# Substitutions in a nanobody against a YgjP-like metallopeptidase

The target is a YgjP-like metallopeptidase domain-containing protein from Clostridioides difficile.

Target sequence: MKDILKKWYKSESEKIVIEKLQKLKNKSEIMNSLTPACIKVKEQNKRWGSCTSKGNIYINSKISMTRPKSIEYILVHEFSHLVHMNHSKEFYKFVGRIMPSYKEEEVWLKNNSYKLKL

Starting nanobody, numbered sequentially along the chain: QVQLVESGGGSVQAGGSLRLSCAASGSVSSLGGMGWFRQAPGKEREGVAALRTSDGSTYYANSVKGRFTVSLDNAKNTVYLQMNSLKPEDTALYYCAAIKVRLRRPTLGIVYAYWGQGTQVTVSA

The predicted pose of the binder on its target:
């Protein structure tokens, strides 16, 4: 029973990621030009997403539980790590060129992430 | 972790040629793409030429198409920019740039993470 719900939940999050990513690629040449080594949805306890130095992107299976604009920001954030691994000034400048409204979502997630991390 | 060093800049009269070189400290085969950018005084930096390292495909800004050629020498870990029929408006500081992640196509977009210090090109009338 619990495993069936987890499978359904992950599958729904994968559909959301595919849809949101395609929309981002359609409106952003930067997003369209970047190719991660892989992108996968998985359960994570502490983070909405991650990006390894080899270009593997993992998105938290709980992303279906947050608002659509925040999902967009999470994807842009992790794709930006393909270019800038650290949260430097250059990283956020890069994020802002893709998603100018990102600061609004950063604030929203900071205020609401503790309720959704688990 | 990737260091890029440009060379080959200088002064030349209009109609002349220069070849810029960009030596990479790491293997260029581990890079996804490389590009040349330039910045004239008082202007925004602009893309000039790009190369995707996986297949050698290239892309050029309209202002340099037909005059500039970007190429890669894997054995020397060096990217070249051959600049022919130079014009005064080509005067700028030229930067080499690189990205490790694979690109869908060569791009002049702002995706590059590693940058050289630049080499000056001055074209007199």
């Amino acid at each position: 029973m619990k495993d069936i719900l987890k499978k359904w939940y992950k599958s729904e999050s994968e559909k959301i990621v595919i849809e949101k990513l395609q929309k981002l690629k359609n409106k952003s040449e930067i997003m369209n030009s970047l190719t991660p080594a892989c992108i996968k949805v998985k359960e994570q306890n502490k983070r909405w997403g991650s990006c390894t130095s080899k270009g593997n992107i993992y998105i938290n299976s709980k992303i279906s539980m947050t608002r659509p604009k925040s999902i967009e920001y999470i994807l842009v954030h992790e794709f930006s790590h393909l270019v800038h691994m650290n949260h430097s000034k250059e990283f956020y400048k890069f994020v802002g060129r893709i998603m100018p409204s990102y600061k609004e979502e950063e604030v929203w997630l900071k205020n609401n992430s503790y309720k959704l991390k688990l | 972790q990737v260091q890029l060093v440009e060379s080959g800049g200088g002064s030349v009269q209009a109609g002349g040629s220069l070849r810029l070189s960009c030596a990479a400290s790491g293997s260029v085969s581990s890079l996804g793409g490389m590009g040349w950018f330039r910045q004239a005084p008082g202007k925004e930096r602009e893309g000039v030429a790009a190369l995707r390292t996986s297949d050698g495909s290239t892309y050029y800004a309209n202002s340099v198409k037909g005059r500039f050629t970007v190429s890669l020498d894997n054995a020397k870990n060096t990217v070249y920019l051959q600049m022919n029929s130079l014009k005064p408006e080509d005067t700028a500081l030229y930067y080499c740039a690189a990205i490790k992640v694979r690109l869908r196509r060569p791009t002049l977009g702002i995706v590059y993470a590693y940058w050289g210090q630049g080499t000056q090109v001055t074209v007199s009338a």

Every structure and every change in binding we discuss comes from computation on predicted interfaces, and none is measured.

Mutant 1. Once R104K is introduced into CDR3, the nanobody becomes a weaker predicted binder. Our baseline, meaning the best design so far, is the starting sequence. Neither it nor the mutant has a reliable pose, so we have no contacts to explain this exchange of one positive side chain for another.

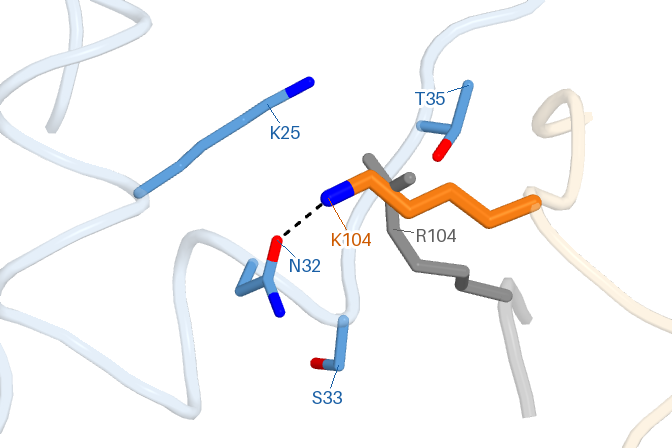
R104K near target Lys25, Asn32, Ser33 and Thr35, with the old side chain gray, the new one orange and target residues blue. The close-ups each come from a single predicted structure, whose polar contacts are dashed; only those that persist from model to model count as bonds in the text.

Mutant 2. For this binder, L103F+I110K+V111L+Y112W is predicted to hinder binding. These CDR3 substitutions enlarge three side chains and add a positive charge. The model still cannot place the nanobody with confidence, so the cause is unclear and we keep the starting sequence.

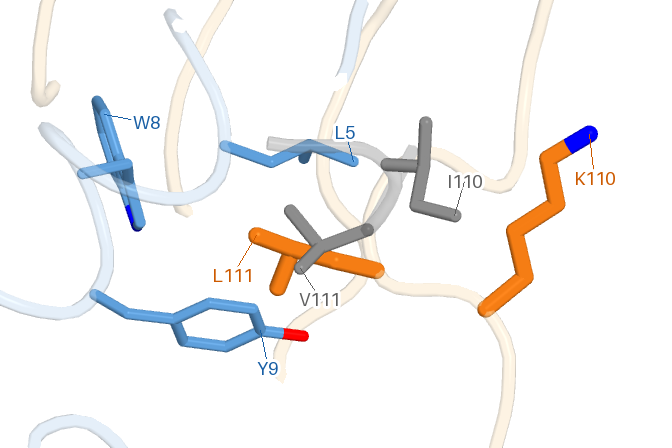
V111L and I110K near target Leu5, Trp8 and Tyr9, with the old binder superimposed on the new pose.

Mutant 3. The R104K+R105F+G109A+I110K variant is expected to bind far more avidly than the baseline, and we carry all four substitutions forward. CDR3 now has a well-defined position. The binder's Lys104 rests against target Ser33, and their backbones share a hydrogen bond. Phe105 lies on target Asn32 and Ser33, with a backbone hydrogen bond to the latter. Lys110 packs against target Ile30 and makes a backbone hydrogen bond to Arg97, while Ala109 has no lasting contact.

An aromatic ring and the hydrocarbon stem of a lysine can both cover a helix surface, which may be why this combination suits the site. We cannot credit any one substitution, though, and R104K alone was unfavorable.

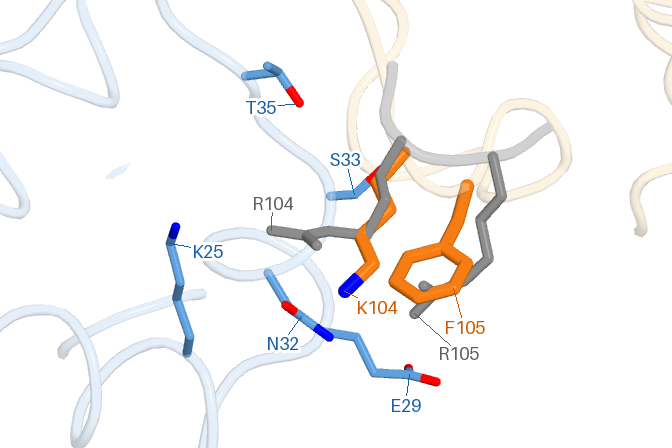
R104K and R105F beside target Lys25, Glu29, Asn32, Ser33 and Thr35.

Mutant 4. With R102G in CDR3, the nanobody becomes a weaker binder in the model. Its Arg102 both leans on target Thr35 and forms a hydrogen bond with it, backbone to backbone. Glycine keeps the bond but loses the packing. Glycine also makes a backbone more flexible, so the cost may lie in a looser loop.

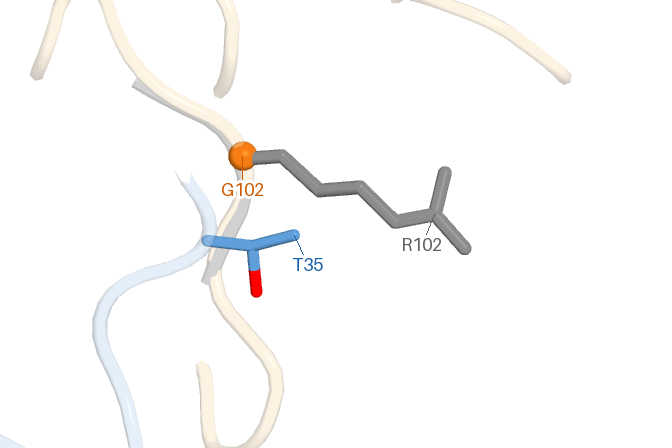
R102G next to target Thr35.

Mutant 5. F105E is predicted to hinder binding severely. The ring that covered target Asn32 and Ser33 gives way to a carboxylate, and the model loses confidence in the whole pose. I infer that this spot favors a broad nonpolar surface, and an acid may also be unwelcome near the target's Glu29.

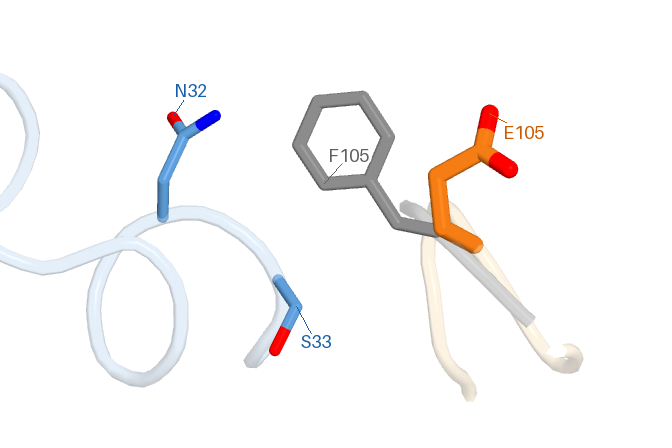
F105E with target Asn32 and Ser33.

Mutant 6. The G33A variant should bind more avidly than the baseline, according to the model, so we keep it. This is the binder's position 33, in CDR1, and neither glycine nor alanine stays in touch with the target. The added methyl group might steady the nanobody itself, but the contacts offer no explanation.

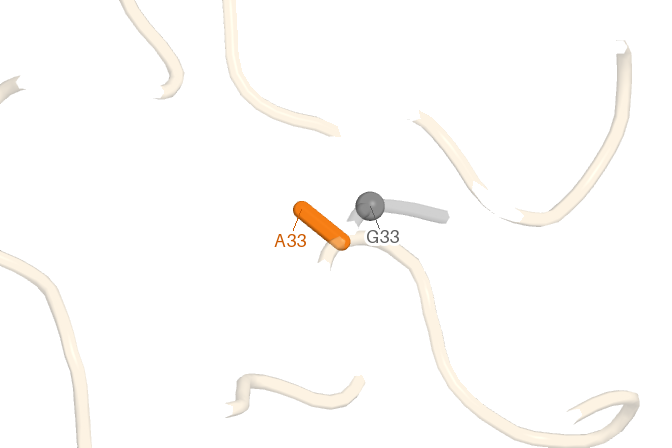
G33A, with no target residue close enough to be drawn.

Mutant 7. Once I99F+L103Y+A113L+Y114V is introduced, the nanobody becomes a much weaker predicted binder, with no dependable pose. In the baseline CDR3, Ile99 sits against target Val83 and Leu103 against target Leu34. Ala113 only grazes target Val83 and His84, and Tyr114 makes no steady contact. All three contacting residues grow larger, so crowding is plausible, although we cannot say where.

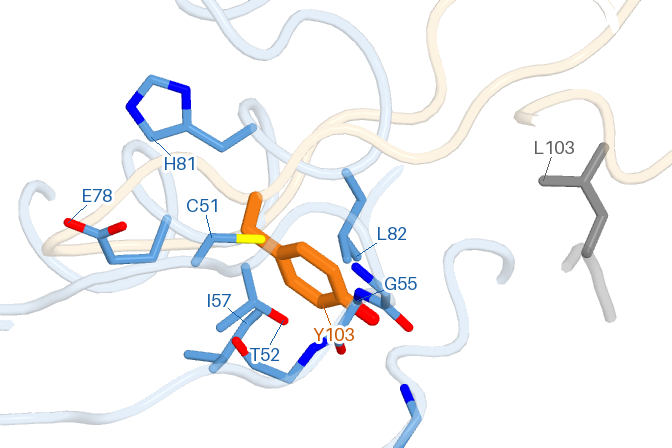
L103Y superimposed on the earlier design's pose, with target residues including Cys51, Thr52, His81 and Leu82.

Mutant 8. For this binder, I99T+R102F+L103K+Y114H greatly hinders computed binding, and again the pose becomes uncertain. The binder's nonpolar partners for target Val83 and Leu34 turn into a polar threonine and a charged lysine, while a ring replaces the arginine on target Thr35. Losing those hydrophobic matches could account for the result, but the four effects cannot be separated.

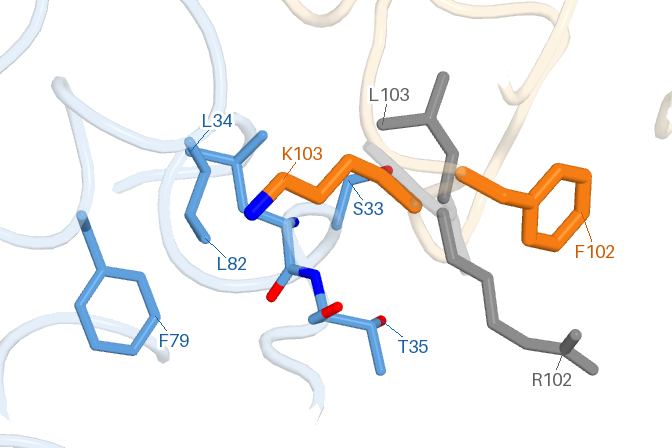
R102F and L103K superimposed on the earlier design's pose, near target Ser33, Leu34, Thr35, Phe79 and Leu82.

Mutant 9. The F105R variant is predicted to bind far less avidly than the baseline. Restoring the original arginine preserves the backbone hydrogen bond to target Ser33, but the packing on Asn32 and Ser33 disappears. The binder's Leu103 also loses its contact with target Leu34. This single reversal shows that Phe105 matters in the model, perhaps because its ring helps seat the neighboring stretch of loop.

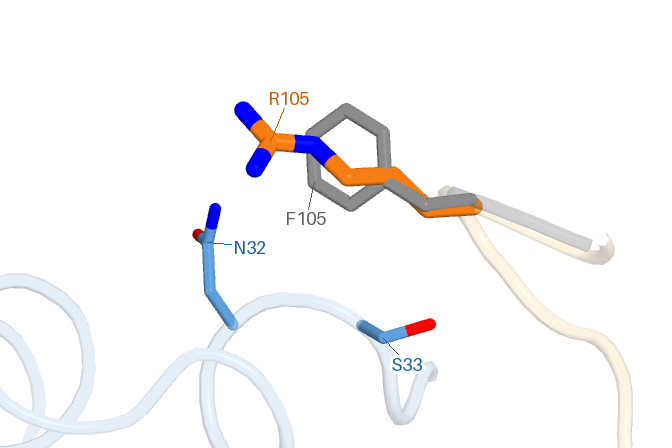
F105R with target Asn32 and Ser33.

Mutant 10. With Y114R, the nanobody becomes a much tighter predicted binder, and this is our new baseline. Yet neither tyrosine nor arginine at this position, late in CDR3, holds a steady contact with the target. An effect on loop shape or overall charge is conceivable, but the contacts leave the gain unexplained.

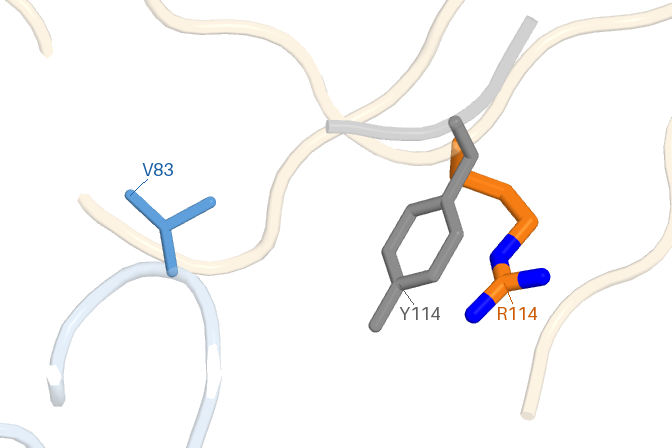
Y114R near target Val83.

Mutant 11. R102T+K104E+F105Y+A113L is expected to hinder binding severely, and no trustworthy pose remains. Three of these substitutions fall in the binder segment that pairs with the backbone of target Ser33 and Thr35. They shorten one side chain, reverse a charge and add a hydroxyl to the ring. The fourth adds bulk beside target Val83 and His84. Any of them could contribute.

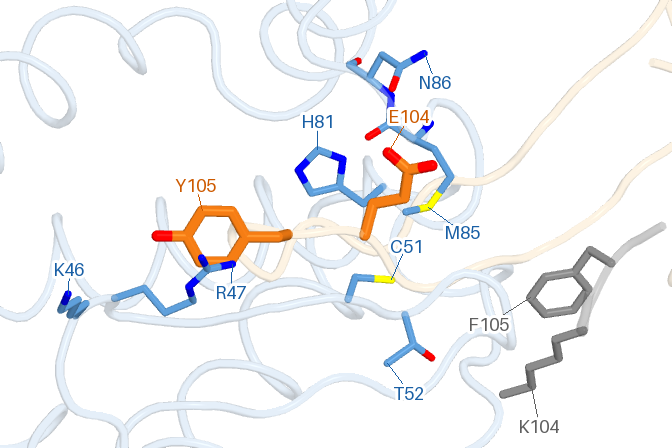
F105Y and K104E superimposed on the earlier design's pose, with target residues including Lys46, Arg47, His81 and Met85.

Mutant 12. The R102E variant is expected to bind less avidly than the baseline. Glutamate retains both the backbone hydrogen bond and the packing with target Thr35, so the contacts do not account for the drop. The negative charge is a reasonable suspect, though we see no specific repulsion.

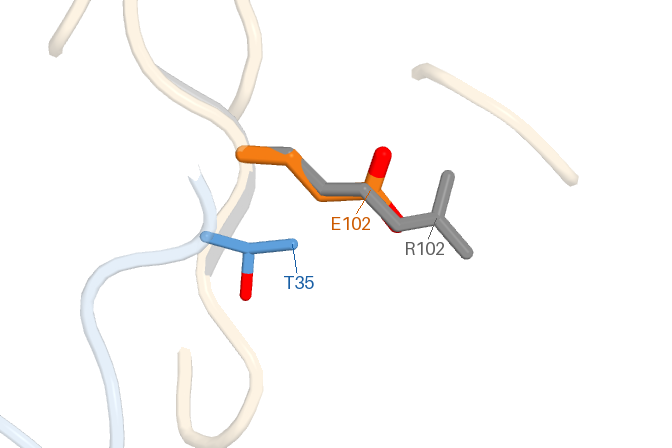
R102E next to target Thr35.

Mutant 13. Once L108P is introduced, the nanobody becomes a far weaker binder in the prediction. Leu108 in CDR3 lies against target Glu29, and with proline the pose is no longer reliable. Proline has less reach, restricts the backbone and lacks an amide hydrogen, so it may distort the loop as well as remove a contact.

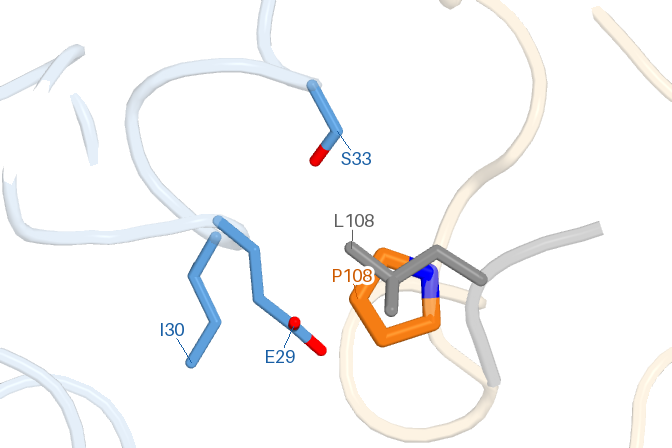
L108P near target Glu29, Ile30 and Ser33.

Mutant 14. For this binder, R102P+L103R+F105Y+K110R sharply hinders predicted binding and leaves the pose unresolved. Proline enters the segment bonded to target Thr35, a charge replaces the leucine on target Leu34, and the ring on target Asn32 and Ser33 gains a hydroxyl. The baseline's Lys110 now shows a salt bridge to target Glu29, alongside its Ile30 and Arg97 contacts. Arginine preserves that charge, so I suspect the more drastic substitutions, though none is isolated here.

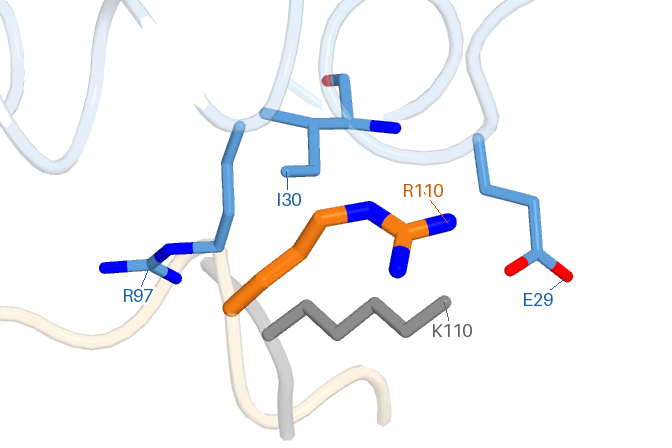
K110R superimposed on the earlier design's pose, with target Glu29, Ile30 and Arg97.

Mutant 15. The R102Q variant is predicted to bind about as well as the baseline, and we retain arginine. Glutamine keeps the backbone hydrogen bond to target Thr35 but gives up the packing. Compare glutamate, which keeps both and fares worse. Neither that packing nor a positive charge seems essential, and the position appears to accept a long side chain that is not acidic.

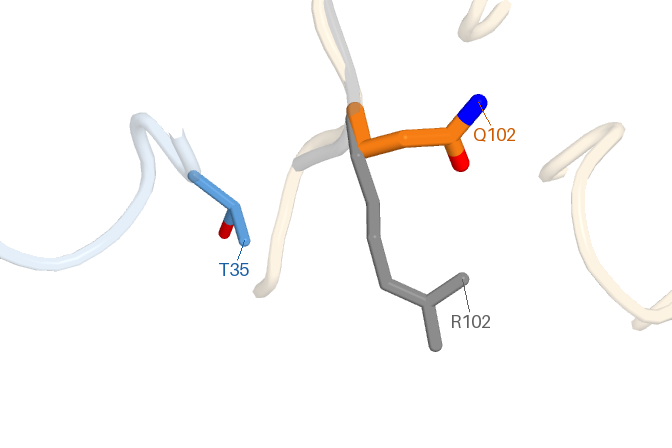
R102Q next to target Thr35.

Mutant 16. With S54G+I99A+K104R+F105R, the nanobody becomes a weaker predicted binder. Position 54, in CDR2, has no steady contact either way, and Ala99 loses the packing on target Val83. Arg104 keeps the Ser33 contacts and adds a hydrogen bond to the backbone of target Asn32, but comes close to the like charge of target Lys25.

Arg105 retains the Ser33 hydrogen bond and trades the ring's packing for a salt bridge with target Glu29, while Lys110 loses its bond to target Arg97. The new polar contacts apparently do not make up for the losses.

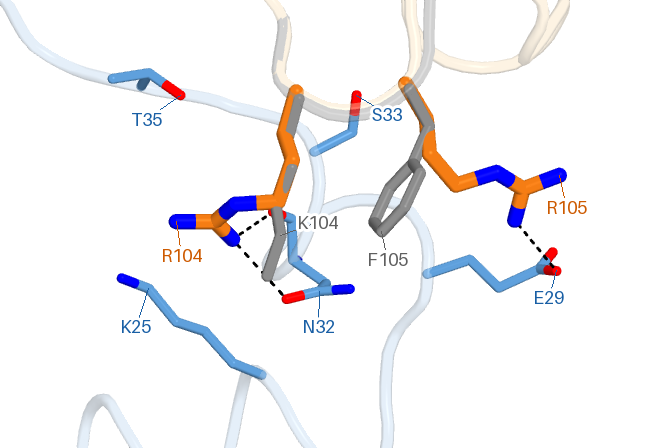
K104R and F105R beside target Lys25, Glu29, Asn32, Ser33 and Thr35.

The best design overall is mutant 10, carrying G33A+R104K+R105F+G109A+I110K+Y114R. It has a confidently modelled interface and is predicted to bind far better than the starting nanobody.

Final sequence: QVQLVESGGGSVQAGGSLRLSCAASGSVSSLGAMGWFRQAPGKEREGVAALRTSDGSTYYANSVKGRFTVSLDNAKNTVYLQMNSLKPEDTALYYCAAIKVRLKFPTLAKVYARWGQGTQVTVSA

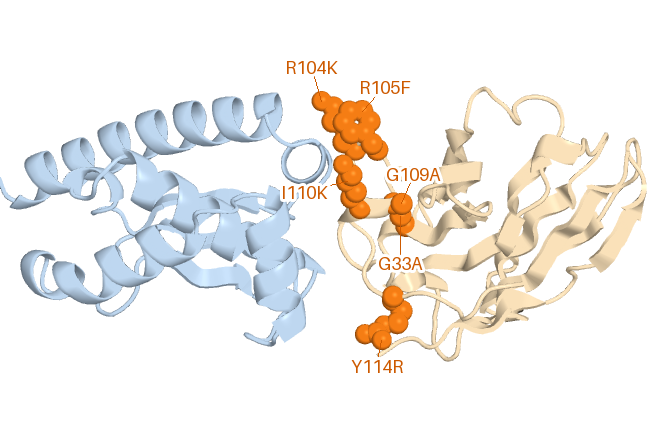
The final complex, with the target pale blue, the binder pale orange and side chains that differ from the start as orange spheres.

So what does this target want? The predictions favor a CDR3 whose positions 102 and 104 pair with the backbone of target Thr35 and Ser33. Arginine or glutamine suits 102, and lysine serves at 104. Nonpolar side chains surround this pairing: the binder's Ile99 on target Val83, Val101 on Leu82, Leu103 on Leu34, and Val111 on Ile30 and Leu34. Along the target's helix, the model favors Phe105 over Asn32 and Ser33, Leu108 against Glu29, and Lys110 reaching Glu29, Ile30 and Arg97. Ala33 and Arg114 in the binder also improve predicted binding, without steady contacts.

The predictions argue against glutamate or arginine at 105, glycine or glutamate at 102, and proline at 108. Aromatic, polar or charged replacements at 99 and 103 also look risky, although that evidence comes only from combined substitutions.